# Substitutions in a minibinder against a DUF3368 protein

The target was the DUF3368 domain-containing protein from *Methanobrevibacter*.

Target sequence: MSDDVFYDTDCLSCFVSIGDVLILKELFKKIFIPYEVYREFSRVYILKERIDEMVSEGFLEVVDFDIESKTYDFFTELRNGKLTGRMIGNGEAAAIALAVENNGILASNNTKDVIEAVNIYGITRIRTGDILVKAFNLGIITRKEGDEIWRKMLNQKRFLTEKSFSKYLKKHPDNKF

Starting binder sequence: QEAMSYDELLEYLGGDKEKLRRFLKAFARRANGEVDDDDDDDDESIFSSLTREQRIQIHRFLQ

Computed backbone of the complex, before any changes:
């Protein structure tokens, strides 16, 4: 299994929208997004600015498909609902396709859109909460800092399944990666 | 990501060897999956006494 982590928009935006990506930089040497996700960030100037800085530093890599590749075909099938029975977002489908092709980790908060692919292809999937749990278990953040980060993400209208990091940590205390 | 030496870390954190030993022990215990027990000393107070930047440097030292 590759250590490479491929993010969809919703998961990465949890960190980018609050302007706090230092946790990601401490946990990962490099992270990846599909071009489709890069395009979604590009719709908001401040988010694009933060993403572009991460790219210029060599920390974030944007991966584009070869349109004639089997991976691109797989991406289009996922987007068109091959596994879910309905269309899903370009960014989600692209992140799934890249994670599967590279035997990597999928970082996505959208369980309903990704769970079939995760189960069928046996890839590791992590959520925003799992990243914070690892930072907590390594001592990088305290529980109270995790709750503050979580509150900031909720204030930015990020989708999180629990009301607080403390609640997420109780349910998911172990490192997923 | 270059880790500090022991002497650099000690100076960075204020020069108290006993405090550094307690910090390093607390970080190692948490990294090994130590189960929280509200009856023991609260390791959270040790972590809360440090800034995030200080915690990052300790984490790097232990890698």
């Amino acid at each position: 299994m590759s250590d490479d982590v491929f993010y969809d928009t919703d998961c990465l935006s949890c960190f980018v929208s609050i302007g706090d990506v230092l946790i990601l930089k401490e946990l990962f040497k490099k992270i990846f997004i599909p071009y489709e996700v890069y395009r979604e960030f590009s719709r908001v100037y401040i988010l694009k600015e933060r993403i572009d800085e991460m790219v210029s530093e060599g920390f974030l890599e944007v991966v584009d498909f070869d349109i004639e590749s089997k991976t691109y075909d797989f991406f289009t099938e996922l987007r068109n609902g091959k596994l879910t029975g309905r269309m899903i977002g370009n960014g989600e489908a692209a992140a799934i396709a890249l994670a599967v092709e590279n035997n990597g980790i999928l970082a996505s908060n959208n369980t309903k859109d990704v769970i079939e692919a995760v189960n069928i292809y046996g890839i590791t999937r992590i959520r925003t909460g799992d990243i914070l749990v690892k930072a907590f278990n390594l001592g990088i953040i305290t529980r109270k800092e995790g709750d503050e980060i979580w509150r900031k993400m909720l204030n930015q209208k990020r989708f999180l399944t629990e009301k607080s990091f403390s609640k997420y940590l109780k349910k998911h205390p172990d490192n997923k990666f | 990501q270059e880790a500090m030496s022991y002497d650099e870390l000690l100076e960075y954190l204020g020069g108290d060897k006993e405090k550094l030993r307690r910090f390093l022990k607390a970080f190692a215990r948490r990294a090994n999956g130590e189960v929280d027990d509200d009856d023991d000393d609260d390791d959270e107070s040790i972590f809360s006494s440090l800034t995030r930047e200080q915690r990052i440097q300790i984490h790097r030292f232990l890698q």

All structures, and all judgments of stronger, weaker or unchanged binding, were computed rather than measured.

## Variant 1: p.Ala31Asp, p.Arg55Lys

With p.Ala31Asp and p.Arg55Lys, the binder came out far behind the starting baseline in the prediction. It could not be placed reliably. Binder Arg55 had rested against target Gly139 and Ile140, hydrogen-bonded to the Ile140 backbone and formed a salt bridge with Glu145. Lysine keeps the charge but lacks arginine's broad hydrogen-bonding head, a plausible cost. Binder Ala31 had only grazed target Asn137.

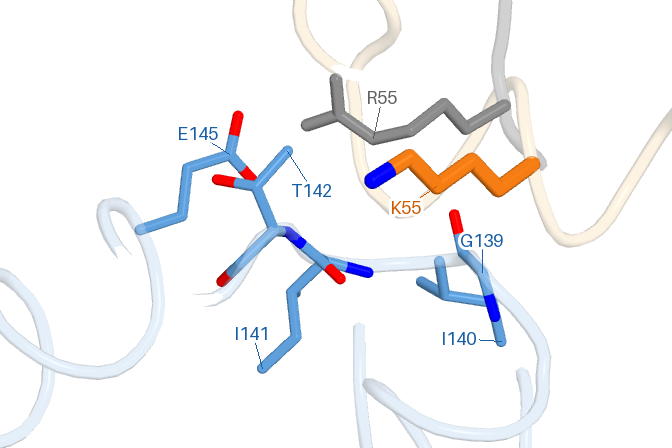
Binder p.Arg55Lys overlaid on the baseline pose, with the old side chain gray, the new one orange and target residues, including Ile140 and Glu145, blue. Only one of the repeated predictions is pictured each time, with dashes for its possible hydrogen bonds; the text goes by what most predictions agree on, which may be fewer bonds.

## Variant 2: p.Arg52Phe, p.His59Met, p.Arg60Asn

The prediction put p.Arg52Phe, p.His59Met and p.Arg60Asn behind the baseline. Binder position 52 traded salt bridges with target Asp20 and Glu145 for nonpolar contact with Leu22 and Ile140, while binder positions 59 and 60 both lost target Glu26. The missing charge pairs may have outweighed new hydrogen bonds from binder Arg30 and Glu44.

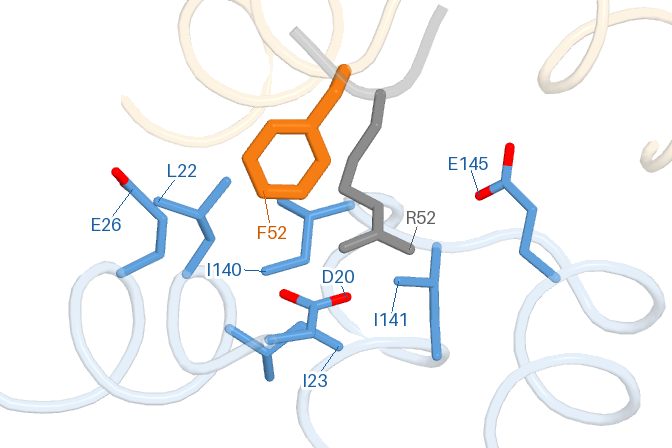
Binder p.Arg52Phe with target Asp20, Leu22, Ile140 and Glu145.

## Variant 3: p.Arg55Ser, p.Arg60Met

Combining p.Arg55Ser and p.Arg60Met left the design far behind, without a dependable model of the complex. The two binder arginines had paired with target Glu145 and Glu26, respectively, and neutral replacements could not supply those salt bridges.

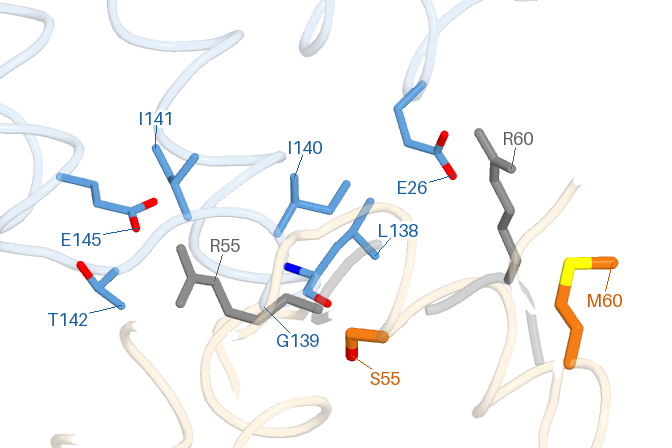
Binder p.Arg55Ser and p.Arg60Met overlaid on the baseline pose, with target Glu26, Ile140 and Glu145.

## Variant 4: p.Phe27Tyr, p.Arg30Tyr, p.Arg55Trp

The variant carrying p.Phe27Tyr, p.Arg30Tyr and p.Arg55Trp also came out far behind, and its placement was uncertain. Binder Phe27 had touched target Gly139, while binder Arg30 had lain against target Phe136 and Asn137 and hydrogen-bonded to the Phe136 backbone. Rigid rings probably could not reproduce the polar contacts of the two arginines.

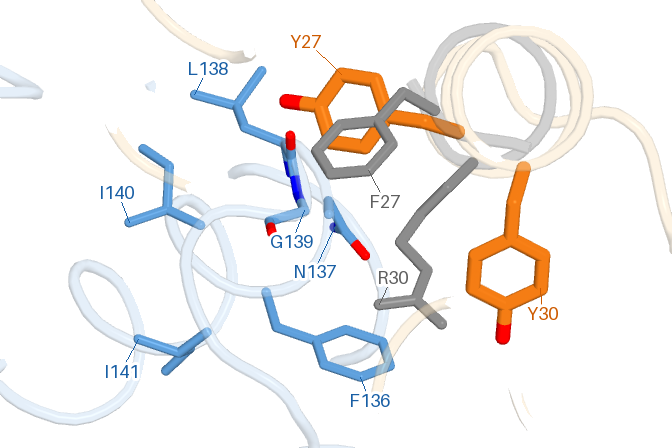
Binder p.Arg30Tyr and p.Phe27Tyr superimposed on the baseline pose, with target Phe136, Asn137 and Gly139.

## Variant 5: p.Arg30Phe, p.Arg55Ala

Together, p.Arg30Phe and p.Arg55Ala fell far behind in the prediction. No trustworthy pose emerged. Neither new side chain can donate a hydrogen bond, so losing the links to the target backbone at Phe136 and Ile140 was a likely contributor.

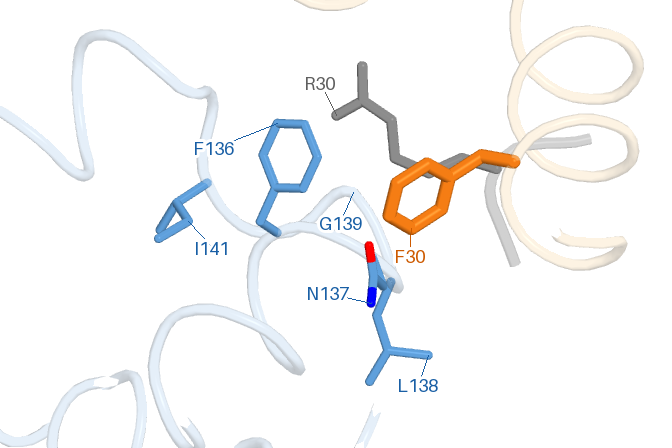
Binder p.Arg30Phe overlaid on the baseline pose beside target Phe136 and Asn137.

## Variant 6: p.Arg21Glu, p.Phe23Ile

The substitutions p.Arg21Glu and p.Phe23Ile came out ahead in the prediction and entered the baseline. Both lay in the binder's second helix, and neither position touched the target consistently before or after. The contacts did not explain the gain.

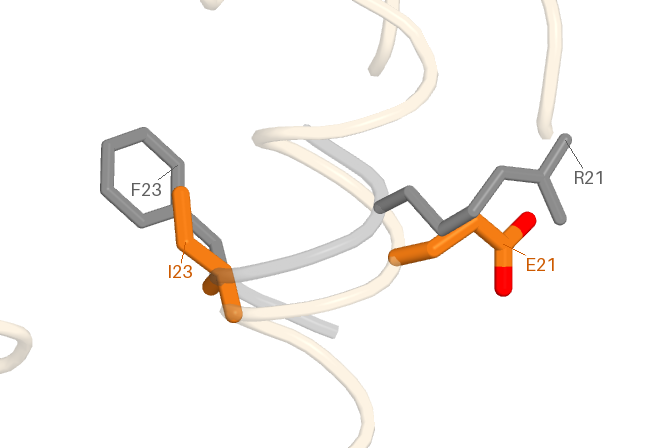
Binder p.Arg21Glu and p.Phe23Ile, with no target residue near enough to draw.

## Variant 7: p.Arg30Ser, p.Asp37Ser, p.Phe47Leu

Against the new baseline, p.Arg30Ser, p.Asp37Ser and p.Phe47Leu finished far behind, with no reliable pose. Binder Arg30 had covered target Phe136 and Asn137, and binder Phe47 had met target Gly139. Smaller side chains may have left that surface poorly covered. Binder Asp37 had no stable contact to lose.

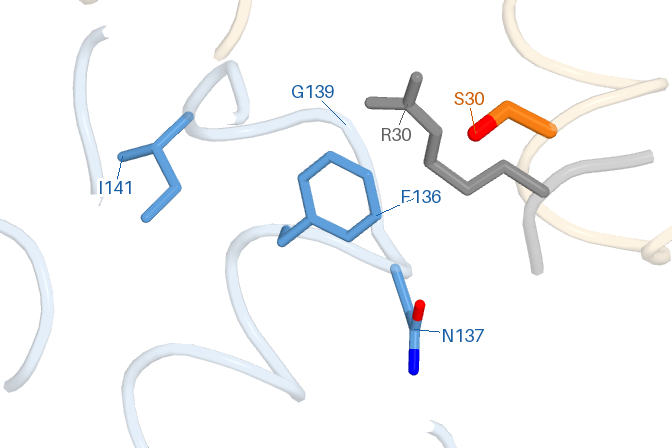
Binder p.Arg30Ser with target Phe136 and Asn137.

## Variant 8: p.Gln1Met, p.Asp37Gln, p.Phe47Met

The set p.Gln1Met, p.Asp37Gln and p.Phe47Met came out level with the baseline and was not kept. Binder Met1 settled against target Glu26, and binder Arg30 gained a hydrogen bond to the target Ile141 backbone. In the binder's third helix, Gln37 only brushed target Phe136, Arg143 and Leu169, while Met47 met target Gly139 more lightly than phenylalanine had. Small gains and losses may have cancelled.

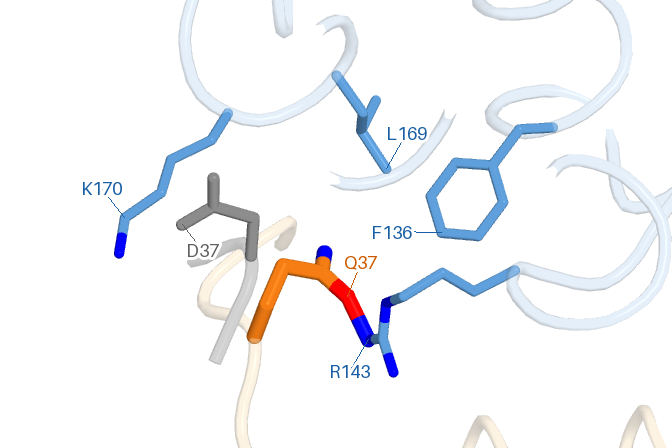
Binder p.Asp37Gln with target Phe136, Arg143 and Leu169.

## Variant 9: p.Glu2Lys, p.Asp40Glu, p.His59Ala

With p.Glu2Lys, p.Asp40Glu and p.His59Ala, the design moved ahead in the prediction and became the baseline. Binder Glu40, one methylene longer than aspartate, formed a new salt bridge with target Arg143. Binder Ala59 kept contact with target Ile140 but gave up Glu26 and Leu138, and binder position 2 still made no lasting contact. The bridge was a plausible source of the gain, though it was not tested alone.

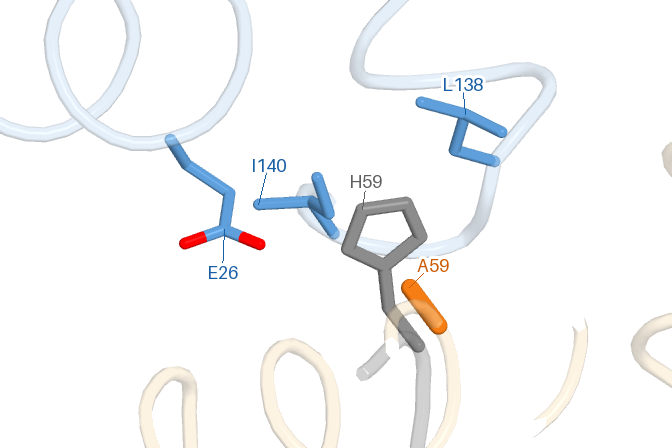
Binder p.His59Ala with target Glu26, Leu138 and Ile140.

## Variant 10: p.Val35Ala, p.Asp39Glu, p.Phe47Met

The prediction placed p.Val35Ala, p.Asp39Glu and p.Phe47Met ahead, and all three were carried forward. Binder Met47 preserved the contact with target Gly139, while binder positions 35 and 39 remained unengaged. The unchanged binder Glu44 gained packing against target Thr142 and Arg143 and a hydrogen bond to the Lys144 backbone, suggesting a better-seated third helix. Since p.Phe47Met had also appeared in the level variant 8, it could not take the credit alone.

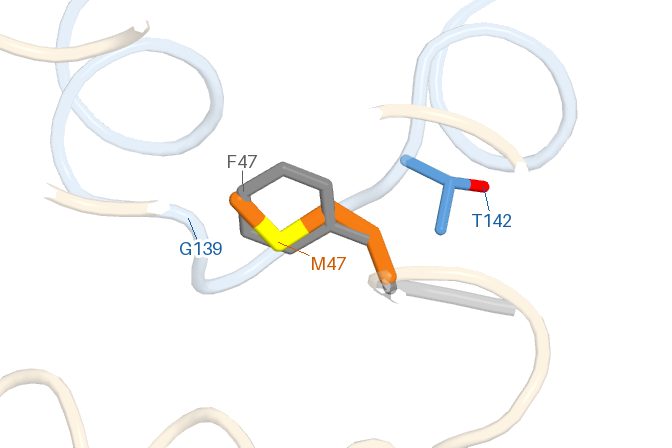
Binder p.Phe47Met with target Gly139 and Thr142.

## Variant 11: p.Glu44Thr, p.Ser48Asn

Introducing p.Glu44Thr and p.Ser48Asn put the binder behind the updated baseline. Binder Thr44 lost the packing against target Thr142 and Arg143 and the backbone hydrogen bonds to Arg143 and Lys144. Threonine probably lacked the reach of glutamate, whose carboxylate suits exposed backbone amides. Binder position 48 skimmed target Thr142 with either side chain.

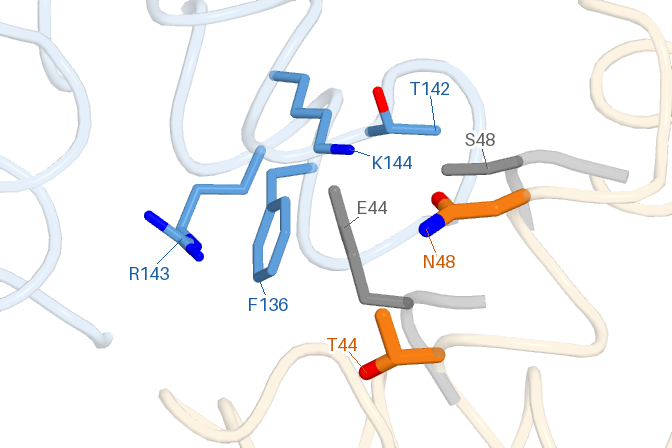
Binder p.Glu44Thr and p.Ser48Asn with target Thr142, Arg143 and Lys144.

## Variant 12: p.Arg30Phe, p.Ala31Trp, p.Arg55His

The combination of p.Arg30Phe, p.Ala31Trp and p.Arg55His came out far behind and could not be positioned with confidence. Binder Arg55 had been bonding to the backbones of target Gly139 and Ile140 while pairing with Glu145. The shorter, mostly neutral histidine was unlikely to do the same, and the two rings near target Asn137 may have added crowding.

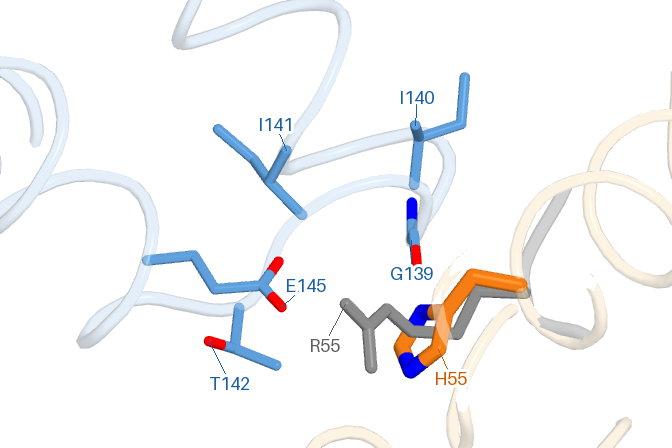
Binder p.Arg55His superimposed on the baseline pose, with target Gly139, Ile140 and Glu145.

## Variant 13: p.Arg30Ser, p.Glu44Ala, p.Ser48Gly

After p.Arg30Ser, p.Glu44Ala and p.Ser48Gly, the design trailed far behind in the prediction. Binder Ser30 hydrogen-bonded to the target Asn137 backbone but lost arginine's packing, and binder Ala44 kept none of glutamate's contacts. Binder Gly48 still grazed target Thr142, although glycine may have loosened the helix.

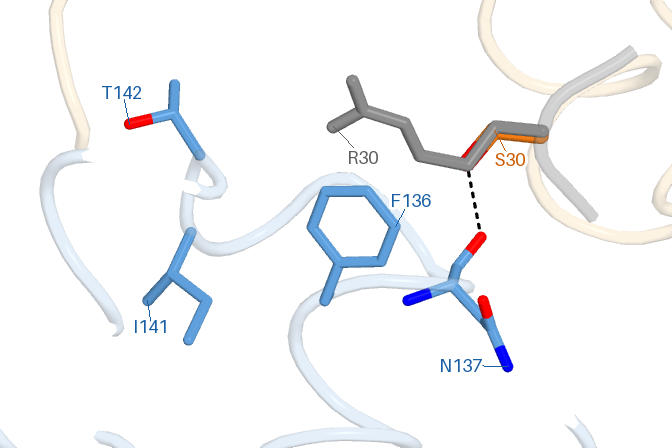
Binder p.Arg30Ser with target Phe136, Asn137 and Ile141.

## Variant 14: p.Met47Tyr, p.Ala59Val

The pair p.Met47Tyr and p.Ala59Val landed far behind the baseline. Binder Tyr47 still met target Gly139, binder Val59 added target Leu138, and binder Arg30 gained a hydrogen bond to the target Phe136 backbone. However, binder Glu44 lost its packing against target Arg143 and its bond to the Lys144 backbone. The added bulk may have shifted the third helix.

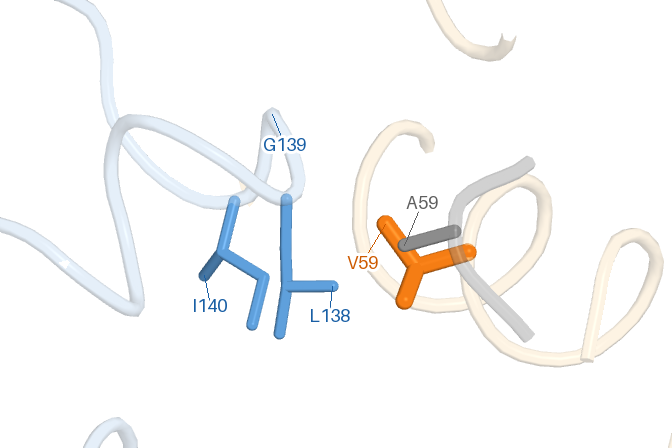
Binder p.Ala59Val with target Leu138, Gly139 and Ile140.

## Variant 15: p.Glu40Asp, p.Glu44Lys, p.Arg55Tyr

The prediction left p.Glu40Asp, p.Glu44Lys and p.Arg55Tyr far behind, with no credible pose. These substitutions shortened the acid that had reached target Arg143, put a positive charge near target Arg143 and Lys144, and removed a partner of target Glu145. Any of them could have contributed.

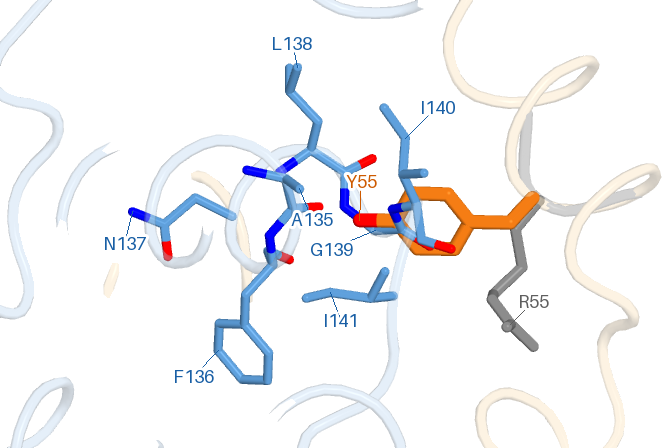
Binder p.Arg55Tyr overlaid on the baseline pose, with target Ala135 through Ile141.

## Variant 16: p.Ala31Tyr, p.Ile56Lys, p.Ala59Trp

With p.Ala31Tyr, p.Ile56Lys and p.Ala59Trp, the variant came out far behind. Both new rings reached target Leu138, and binder Lys56 formed a salt bridge with target Glu26. Yet binder position 56 lost target Ile140, and binder Met47 lost target Gly139. The new contacts apparently did not compensate for a poorer fit around that target loop.

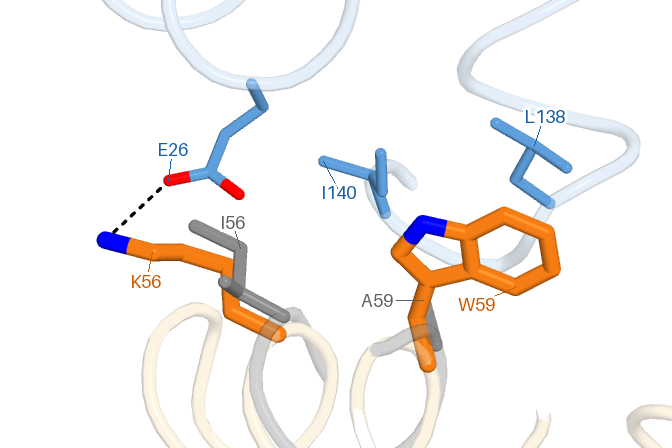
Binder p.Ala59Trp and p.Ile56Lys with target Glu26, Leu138 and Ile140.

## Variant 17: p.Phe27Tyr, p.Arg52Lys

The substitutions p.Phe27Tyr and p.Arg52Lys ran about even with the baseline and were not adopted. Binder Tyr27 stayed against target Leu138 and Gly139 and added a hydrogen bond to the Gly139 backbone. Binder Lys52 lost the bridges to target Asp20 and Glu145, and binder Ile56 slipped off target Ile140. The new bond may have offset these losses, or they may have mattered little.

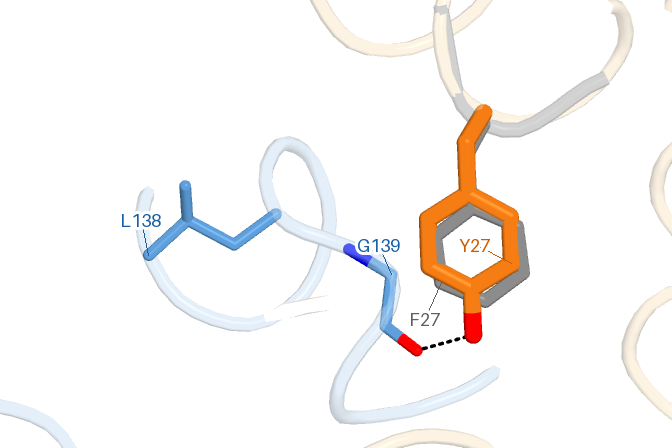
Binder p.Phe27Tyr with target Leu138 and Gly139.

## Variant 18: p.Arg30Gln, p.Glu44His, p.Ile56Tyr

Together, p.Arg30Gln, p.Glu44His and p.Ile56Tyr came out behind in the prediction. Binder Gln30 held target Phe136 through packing and a backbone hydrogen bond, but binder His44 made no lasting contact. Binder Tyr56 and Met47 lost target Ile140 and Gly139, respectively, and binder Arg52 replaced Arg60 in the bridge to target Glu26. A looser hold on the target loop probably contributed.

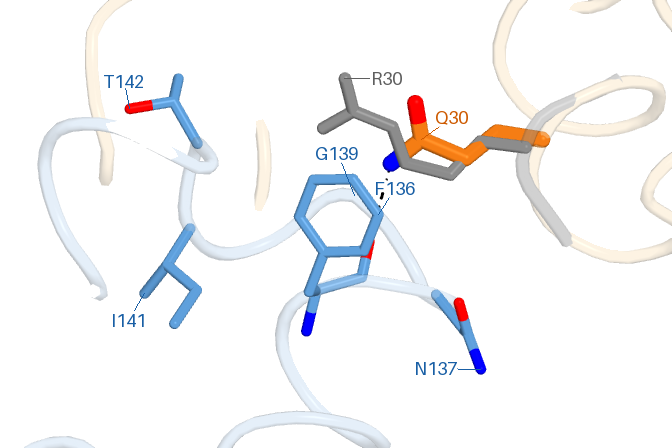
Binder p.Arg30Gln with target Phe136 and Asn137.

## Variant 19: p.Glu44Arg, p.Ala59Val, p.Arg60Leu

The design bearing p.Glu44Arg, p.Ala59Val and p.Arg60Leu fell far behind, and its pose was unresolved. Binder Arg44 could not accept glutamate's backbone hydrogen bonds and may have been repelled by target Arg143 and Lys144. Binder Leu60 could not form a salt bridge with target Glu26, and binder Val59 added bulk beside target Ile140.

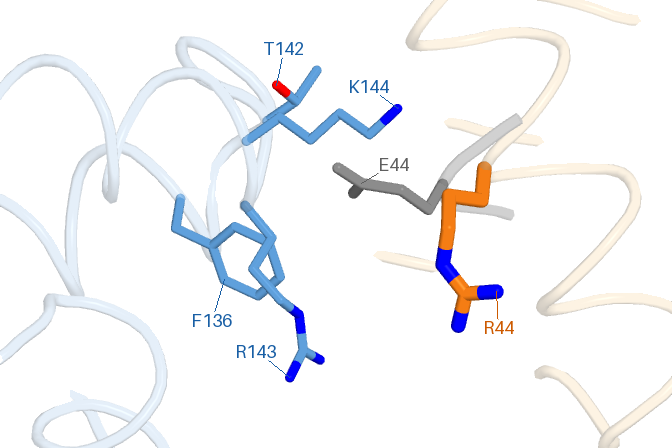
Binder p.Glu44Arg with target Thr142, Arg143 and Lys144.

## The resulting design

Variant 10 was the best overall, coming out far ahead of the start with a confidently predicted interface. It carried p.Glu2Lys, p.Arg21Glu, p.Phe23Ile, p.Val35Ala, p.Asp39Glu, p.Asp40Glu, p.Phe47Met and p.His59Ala.

Final sequence: QKAMSYDELLEYLGGDKEKLERILKAFARRANGEADDDEEDDDESIMSSLTREQRIQIARFLQ

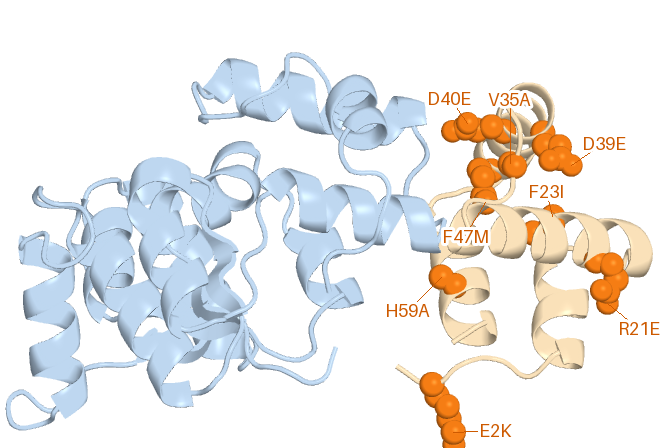
The final complex, with the target pale blue, the binder pale orange and side chains that differ from the start as orange spheres.

## What this target wants from a binder

The predictions favored a close fit around the target's Gly139–Thr142 loop, flanked by complementary charges. Because substitutions always came in groups, each positional preference was an inference.

The clearest preferences were for binder Arg55, which engaged the target loop backbone and Glu145, and binder Glu44, which bonded to the backbone of target Arg143 and Lys144. Every variant replacing Arg55 lacked a reliable pose, and every variant replacing Glu44 fell behind. So did all those replacing binder Arg30, whose long side chain covered target Phe136 and Asn137.

Around these, the favored design paired binder Glu40 with target Arg143, binder Arg60 with target Glu26, and the apparently more replaceable binder Arg52 with target Asp20 and Glu145. It covered target Leu138 through Ile140 with an aromatic ring at binder position 27, methionine at 47, isoleucine at 56 and a small alanine at 59.

The predictions argued against removing the backbone-binding side chains, placing positive charge at binder position 44, or adding bulk to the final design at positions 31, 47, 56 and 59, even where that created new contacts.